User: The target is a GNAT family acetyltransferase from Adhaeribacter.

Target sequence: MEINIKKLTVQDSAAVAELTTQLGYQTTGTTTAELISEILDSANHLALVAETGNQVVGWVHAFYAVRLESGRFVEIGGLVVDEKYRGKGIGKILIEAVKQWSRQRQITHLKVRCSTKRLASHQFYLKASFTETKEQKIFGLEL

Starting nanobody, numbered sequentially: EVQLVESGGGVVQPGGSLRLSCVASRIGYRLDFAAWYRQTPGNQRDWLATIILDRPADYADSVKGRFTVSRDNAKNTVYLQMNSLRPEDTALYYCRDLLNDYWGQGTLVTVSS

Computed backbone of the complex, before any changes:
Amino acid sequence: MEINIKKLTVQDSAAVAELTTQLGYQTTGTTTAELISEILDSANHLALVAETGNQVVGWVHAFYAVRLESGRFVEIGGLVVDEKYRGKGIGKILIEAVKQWSRQRQITHLKVRCSTKRLASHQFYLKASFTETKEQKIFGLEL
Amino acid sequence: EVQLVESGGGVVQPGGSLRLSCVASRIGYRLDFAAWYRQTPGNQRDWLATIILDRPADYADSVKGRFTVSRDNAKNTVYLQMNSLRPEDTALYYCRDLLNDYWGQGTLVTVSS
Repeated sequence: MEINIKKLTVQDSAAVAELTTQLGYQTTGTTTAELISEILDSANHLALVAETGNQVVGWVHAFYAVRLESGRFVEIGGLVVDEKYRGKGIGKILIEAVKQWSRQRQITHLKVRCSTKRLASHQFYLKASFTETKEQKIFGLEL
Repeated sequence: EVQLVESGGGVVQPGGSLRLSCVASRIGYRLDFAAWYRQTPGNQRDWLATIILDRPADYADSVKGRFTVSRDNAKNTVYLQMNSLRPEDTALYYCRDLLNDYWGQGTLVTVSS
């Protein structure tokens, strides 16, 4: 199976939105295009698609972060592989791209946050050599 | 900022061979996610080949069996071996870093009698 990687563009927005709904998020092609445009304006973000036969079959979004209490790291904001194409090494390719982008920025710490309910994602990251470090409560406020 | 530099272009007769090279301007910059394109005047850049990590390379139908992409990790160099060249292969050839979307300035290949 051929696999190609390319930088995300606004032309990918419909395909990215469709894949994002597989994770259970409600989104649209228009909302996704706006977010892609904002991400592309920043050197601190990485956004890639994986393709086969000109079909988008996965995406990854990662970003540089800095916190006063824990320093500099790269966080994976999202990684999606089309359910029809899972188990074919696409997720690993996307993670390797994030690793290399991080190394180019001299960042050796990668983090990802997963809901405690997403057991398949936990197994994927464990197989990708991530280790579980902690669980957190997330508090939100609408303004 | 990183620049890619292609080299190895030139004039060759039909049926001949050339090997193009691509390196990054930053020493030690790895080209683990790379592709080759070509462009004729007035046209868009055409994808030719992709090499990603340790995976088998992928090729456009127009160059399968004639072109081979490879990478020398010790030299951080990506190559395009072009065999059985035809006049329609005349173009400006570009290397692309897929990870950060860097391009080179291109190297010209002319195939003529």

Model: All structures and binding outcomes here are computed, not measured, and may be mistaken.

User: What does D32S+F33L do? In the binder's CDR1, D32 rests against target Q100, and F33 covers the target's helical E96, A97 and Q100.

Model: This candidate is strongly disfavored by the calculation, so the starting design remains the current lead. No reliable pose emerges. Shrinking both side chains may leave the helix poorly covered, but their effects cannot be separated.

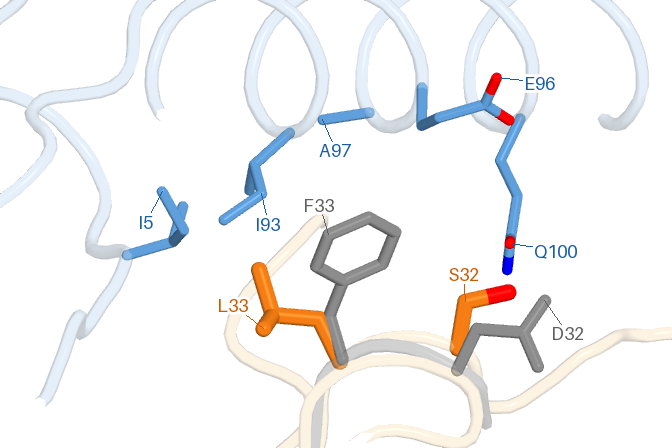
D32S+F33L is overlaid on the earlier pose, with old side chains gray, new ones orange and target residues, including E96, A97 and Q100, blue. Throughout, dashed lines are the polar contacts of just the one model drawn; some don't hold up in repeat predictions, and the text doesn't count them.

User: And F33I alone, replacing the ring against target E96, A97 and Q100?

Model: The calculation strongly disfavors it and cannot place the binder with confidence. Isoleucine is still hydrophobic, so shape or reach probably matters in this setting.

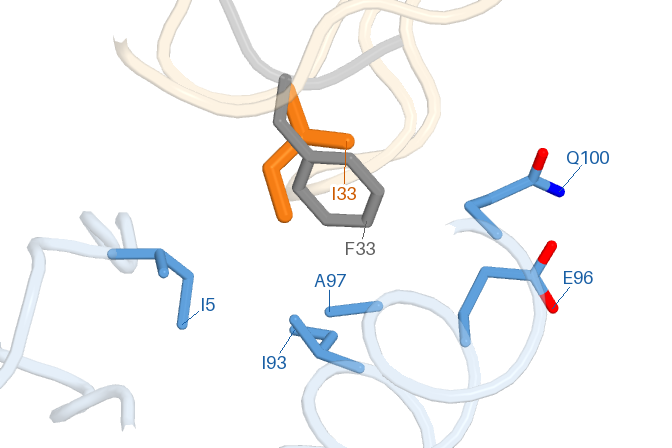
F33I is shown with target I5, I93, E96, A97 and Q100.

User: In CDR3, N100 hydrogen-bonds to target Q104. How does N100Y fare?

Model: It is disfavored. The tyrosine lies against target W101 and Q104 without that hydrogen bond. Binder Y29 also loses its bond to Q104, and binder L99 its contact with W101. The added packing apparently fails to repay those losses.

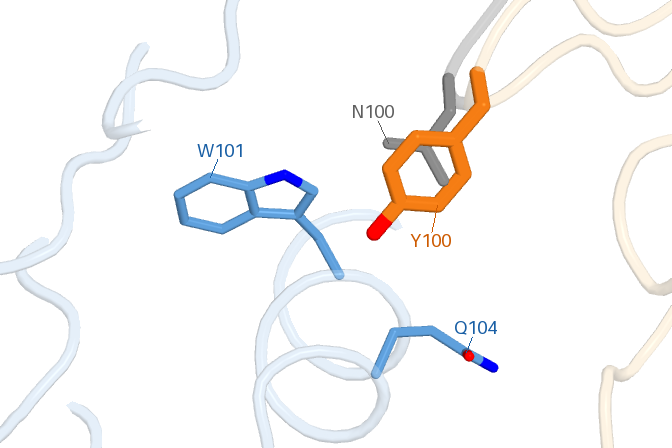
N100Y appears beside target W101 and Q104.

User: What about D32S+F33L+D101G? Binder D32 and F33 meet the helix around target Q100, while binder D101 touches target K7.

Model: The combination is heavily disfavored, with no dependable pose. The CDR1 pair already fares badly without D101G, so this says little about the glycine except that it brings no rescue.

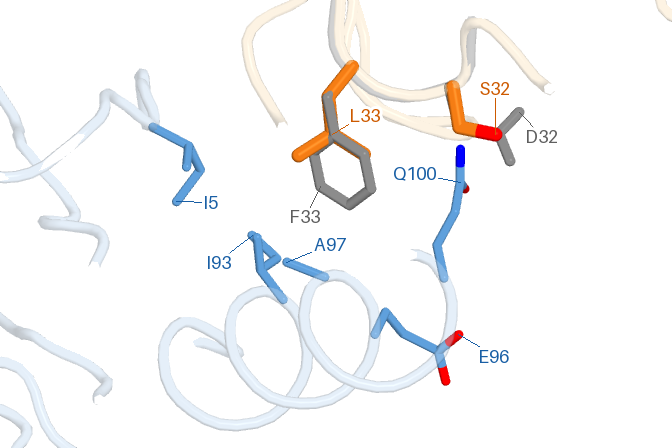
D32S+F33L from this candidate is laid onto the earlier pose near target E96, A97 and Q100.

User: T50 in CDR2 only grazes target N4. What happens with T50H?

Model: The calculation favors it, and it becomes the current lead. H50 packs against target N4 and hydrogen-bonds to both N4 and the backbone of I3. The longer polar side chain seems to bridge a gap to the start of the target's N-terminal strand.

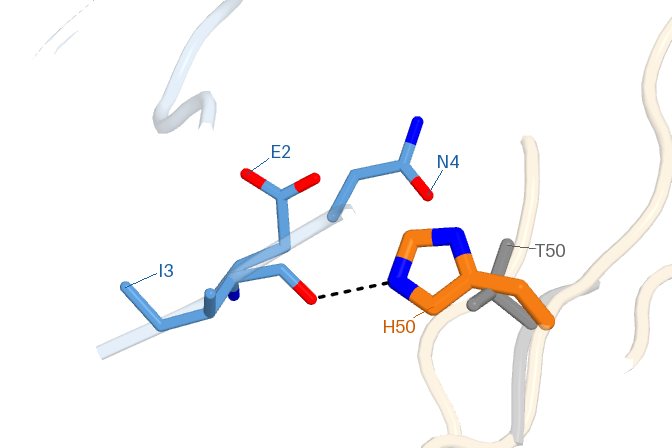
T50H is shown with target E2, I3 and N4.

User: How about F33R+L99R? Binder F33 sits on the helix around target A97, and L99 in CDR3 nestles among target L46, A97, Q100 and W101.

Model: That pair is strongly disfavored and yields no trustworthy pose. Burying long, charged side chains on a largely nonpolar patch is probably costly, though either edit could be responsible.

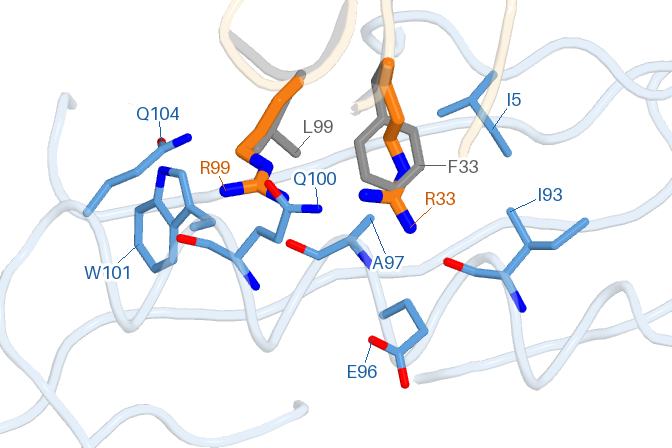
F33R+L99R is overlaid on the earlier pose by target A97, Q100 and W101.

User: Consider D58G+L98N. D58 in CDR2 lies against target E2, another negative charge, and L98 in CDR3 brushes target N4, I5, K7 and L48.

Model: This candidate is favored by the calculation, so both edits join T50H in the current lead. G58 hardly touches E2, while N98 hydrogen-bonds to target N4 and the I5 backbone and packs against K6. Binder H50 trades its bond to N4 for one to E2, and binder R55 gains a bond to the target's K88 backbone while leaving I3. Relieving charge repulsion and giving the strand an amide partner could both help.

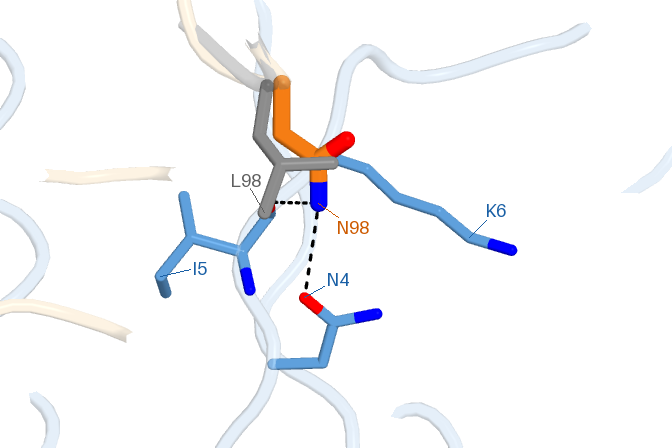
L98N appears with target N4, I5 and K6.

User: What of L53T+A57H+G58Y, all in CDR2? L53 contacts target I93 and E96, whereas A57 and G58 skim target E2.

Model: It is disfavored by a wide margin, and the binder's placement is uncertain. Lost hydrophobic contact at I93 or crowding by the new rings might explain it.

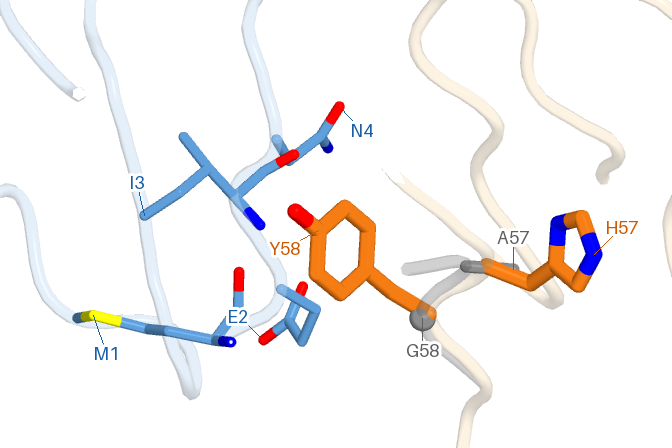
A57H+G58Y is laid onto the earlier pose beside target M1, E2, I3 and N4.

User: And R55S+G58P+L99F? Binder R55 bonds to the backbones of target M1 and K88 and leans on I93. G58 grazes target E2, and L99 meets target A97, Q100 and W101.

Model: The calculation strongly disfavors this set and settles on no convincing pose. Serine lacks arginine's reach, proline restricts the backbone, and phenylalanine needs more room than leucine. Any of these could matter.

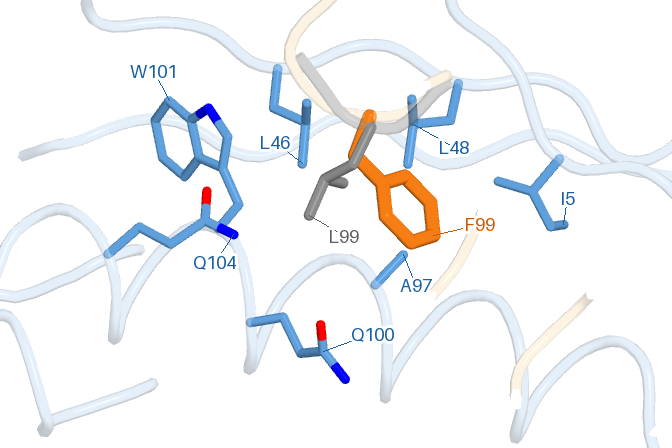
L99F is overlaid on the earlier pose among target L46, A97, Q100 and W101.

User: Binder A57 scarcely reaches target E2. What does A57I do alone?

Model: It is sharply disfavored, leaving no reliable contacts to inspect. A larger, branched side chain may not fit among the neighbors it has in the current lead.

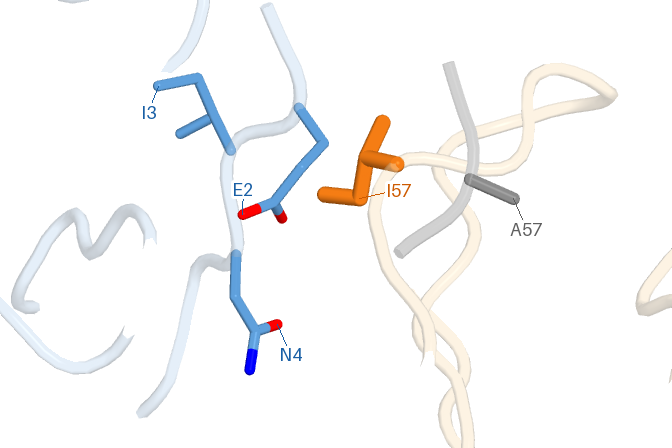
A57I is laid onto the earlier pose near target E2, I3 and N4.

User: What about F33L+A57I? Binder F33 now rests on target I5, A97 and Q100, with A57 at the edge of target E2.

Model: This too is strongly disfavored, without a credible pose. Trimming the ring evidently does not offset whatever difficulty A57I creates here.

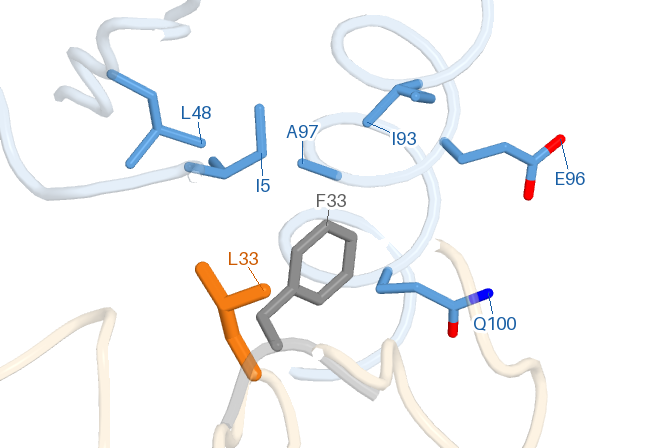
F33L is shown with target I5, L48, A97 and Q100.

User: How does F33W+G58S+N98H compare? Binder F33 touches target I5, A97 and Q100, and G58 skims E2. Binder N98 bonds to target N4 and the I5 backbone and contacts K6.

Model: The calculation heavily disfavors it, and the pose is unresolved. Tryptophan may be too bulky, or histidine may miss the amide's hydrogen bonds, but an effect of the serine cannot be excluded.

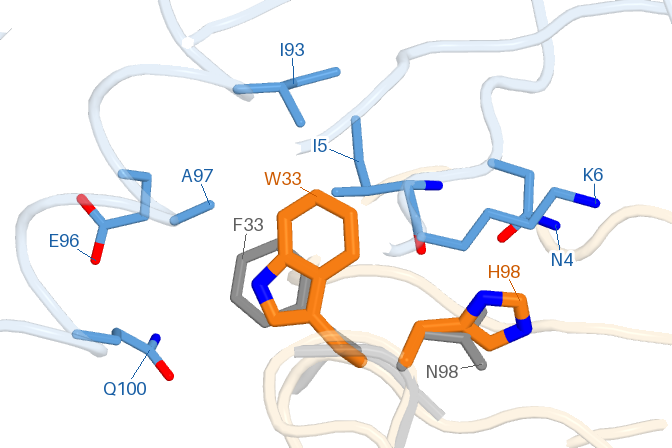
F33W+N98H is overlaid on the earlier pose by target N4, I5, K6, A97 and Q100.

User: What happens with F33L+H50T+A57I? Binder F33 lies on target I5, A97 and Q100. H50 bonds to target E2 and contacts I3 and N4, while A57 grazes E2.

Model: This candidate is favored and becomes the current lead. I57 makes a backbone-to-backbone hydrogen bond with target I3 and packs against I3 and I93. L33 touches target I5, and the restored T50 bonds to target N4, as does framework Y37. Binder D32 shifts its bond from target Q100 to Q104, which also gains one from binder R30's backbone. Binder Y29 and I52 lose their packing against Q104 and N4, respectively.

Only H50T separates this from the strongly disfavored F33L+A57I, so the reversal is decisive in this combination. Perhaps H50 and I57 compete for space near target I3, and threonine lets CDR2 settle against it.

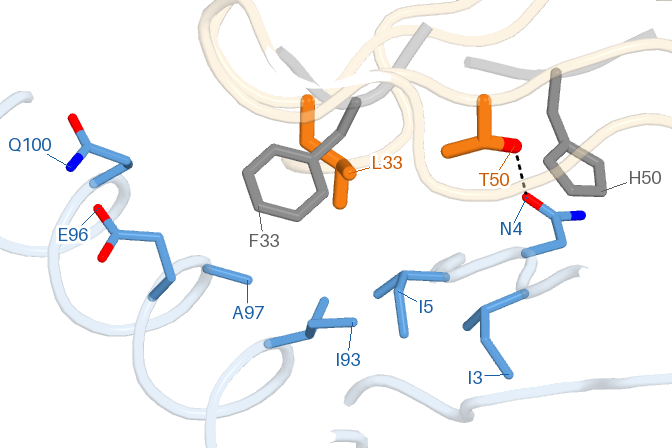
F33L+H50T appears with target I3, N4, I5, A97 and Q100.

User: Binder G58 now lightly touches target E2 and I3. What does G58I do?

Model: It is strongly disfavored by the calculation, with no secure placement. Glycine may provide the space or backbone flexibility that lets neighboring I57 pair with target I3.

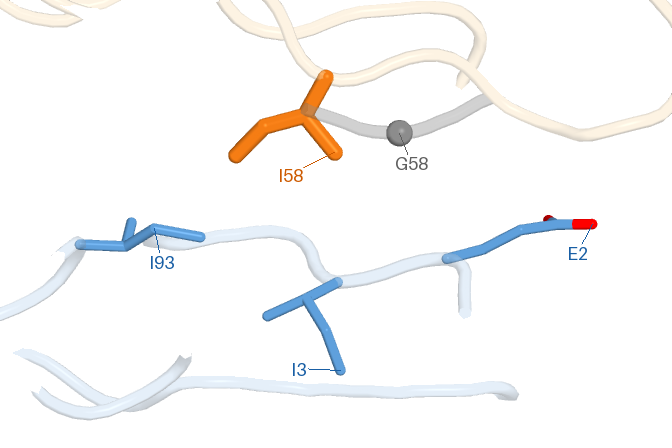
G58I is shown near target E2, I3 and I93.

User: And R30Q+I52Y? R30 in CDR1 hydrogen-bonds to target Q100 and, through its own backbone, to Q104. I52 in CDR2 sits against target E96 and A97.

Model: The calculation disfavors the pair by a large margin. Q30 retains only a faint contact with Q104. Y52 bonds to target E96 through both its side chain and backbone and packs against E96 and Q100, while binder D32 regains a bond to Q100. Losing R30's bonds may outweigh these gains, but the contacts do not settle the cause.

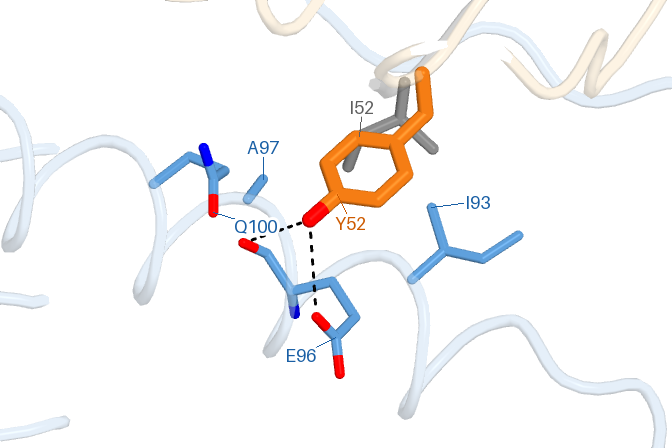
I52Y appears with target I93, E96, A97 and Q100.

User: Which design is best overall, and what does this target want from a binder?

Model: The current lead, carrying F33L+A57I+D58G+L98N, is strongly favored over the start and has a confidently predicted interface.

Its sequence is: EVQLVESGGGVVQPGGSLRLSCVASRIGYRLDLAAWYRQTPGNQRDWLATIILDRPIGYADSVKGRFTVSRDNAKNTVYLQMNSLRPEDTALYYCRDNLNDYWGQGTLVTVSS

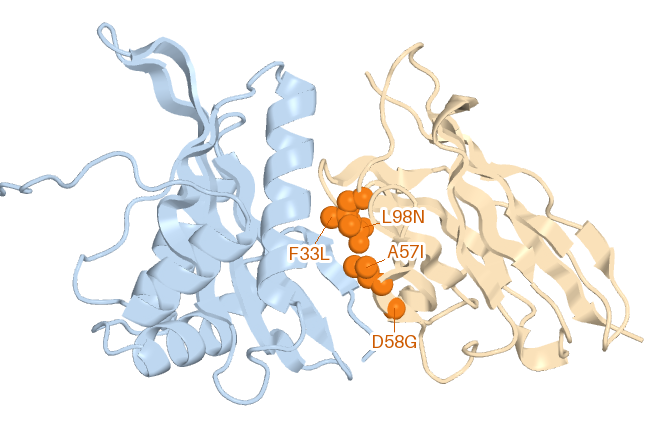
The whole complex shows the target in pale blue and the binder in pale orange, with side chains that differ from the start as orange spheres.

The predictions favor a binder that grips both the target's N-terminal segment and its neighboring helix. Along target I3 to K6, they favor compact polar side chains at binder T50 and N98, supported by framework Y37 and W47 bonding to N4. Hydrophobic binder L33 and I57 cover target I5, I3 and I93, with glycine at binder position 58.

On the helix, they favor aliphatic binder I52, L53 and L99 against target E96 to W101, while binder R30, D32 and N100 supply hydrogen bonds around target Q100 and Q104.

They argue against tyrosine at binder position 100, isoleucine at 58, and H50 together with I57. Less certainly, since the edits come in groups, they discourage arginines at binder positions 33 and 99 and an acidic side chain facing target E2. Positions 33, 50 and 57 are best judged together, because the side chain favored at one can depend on the others.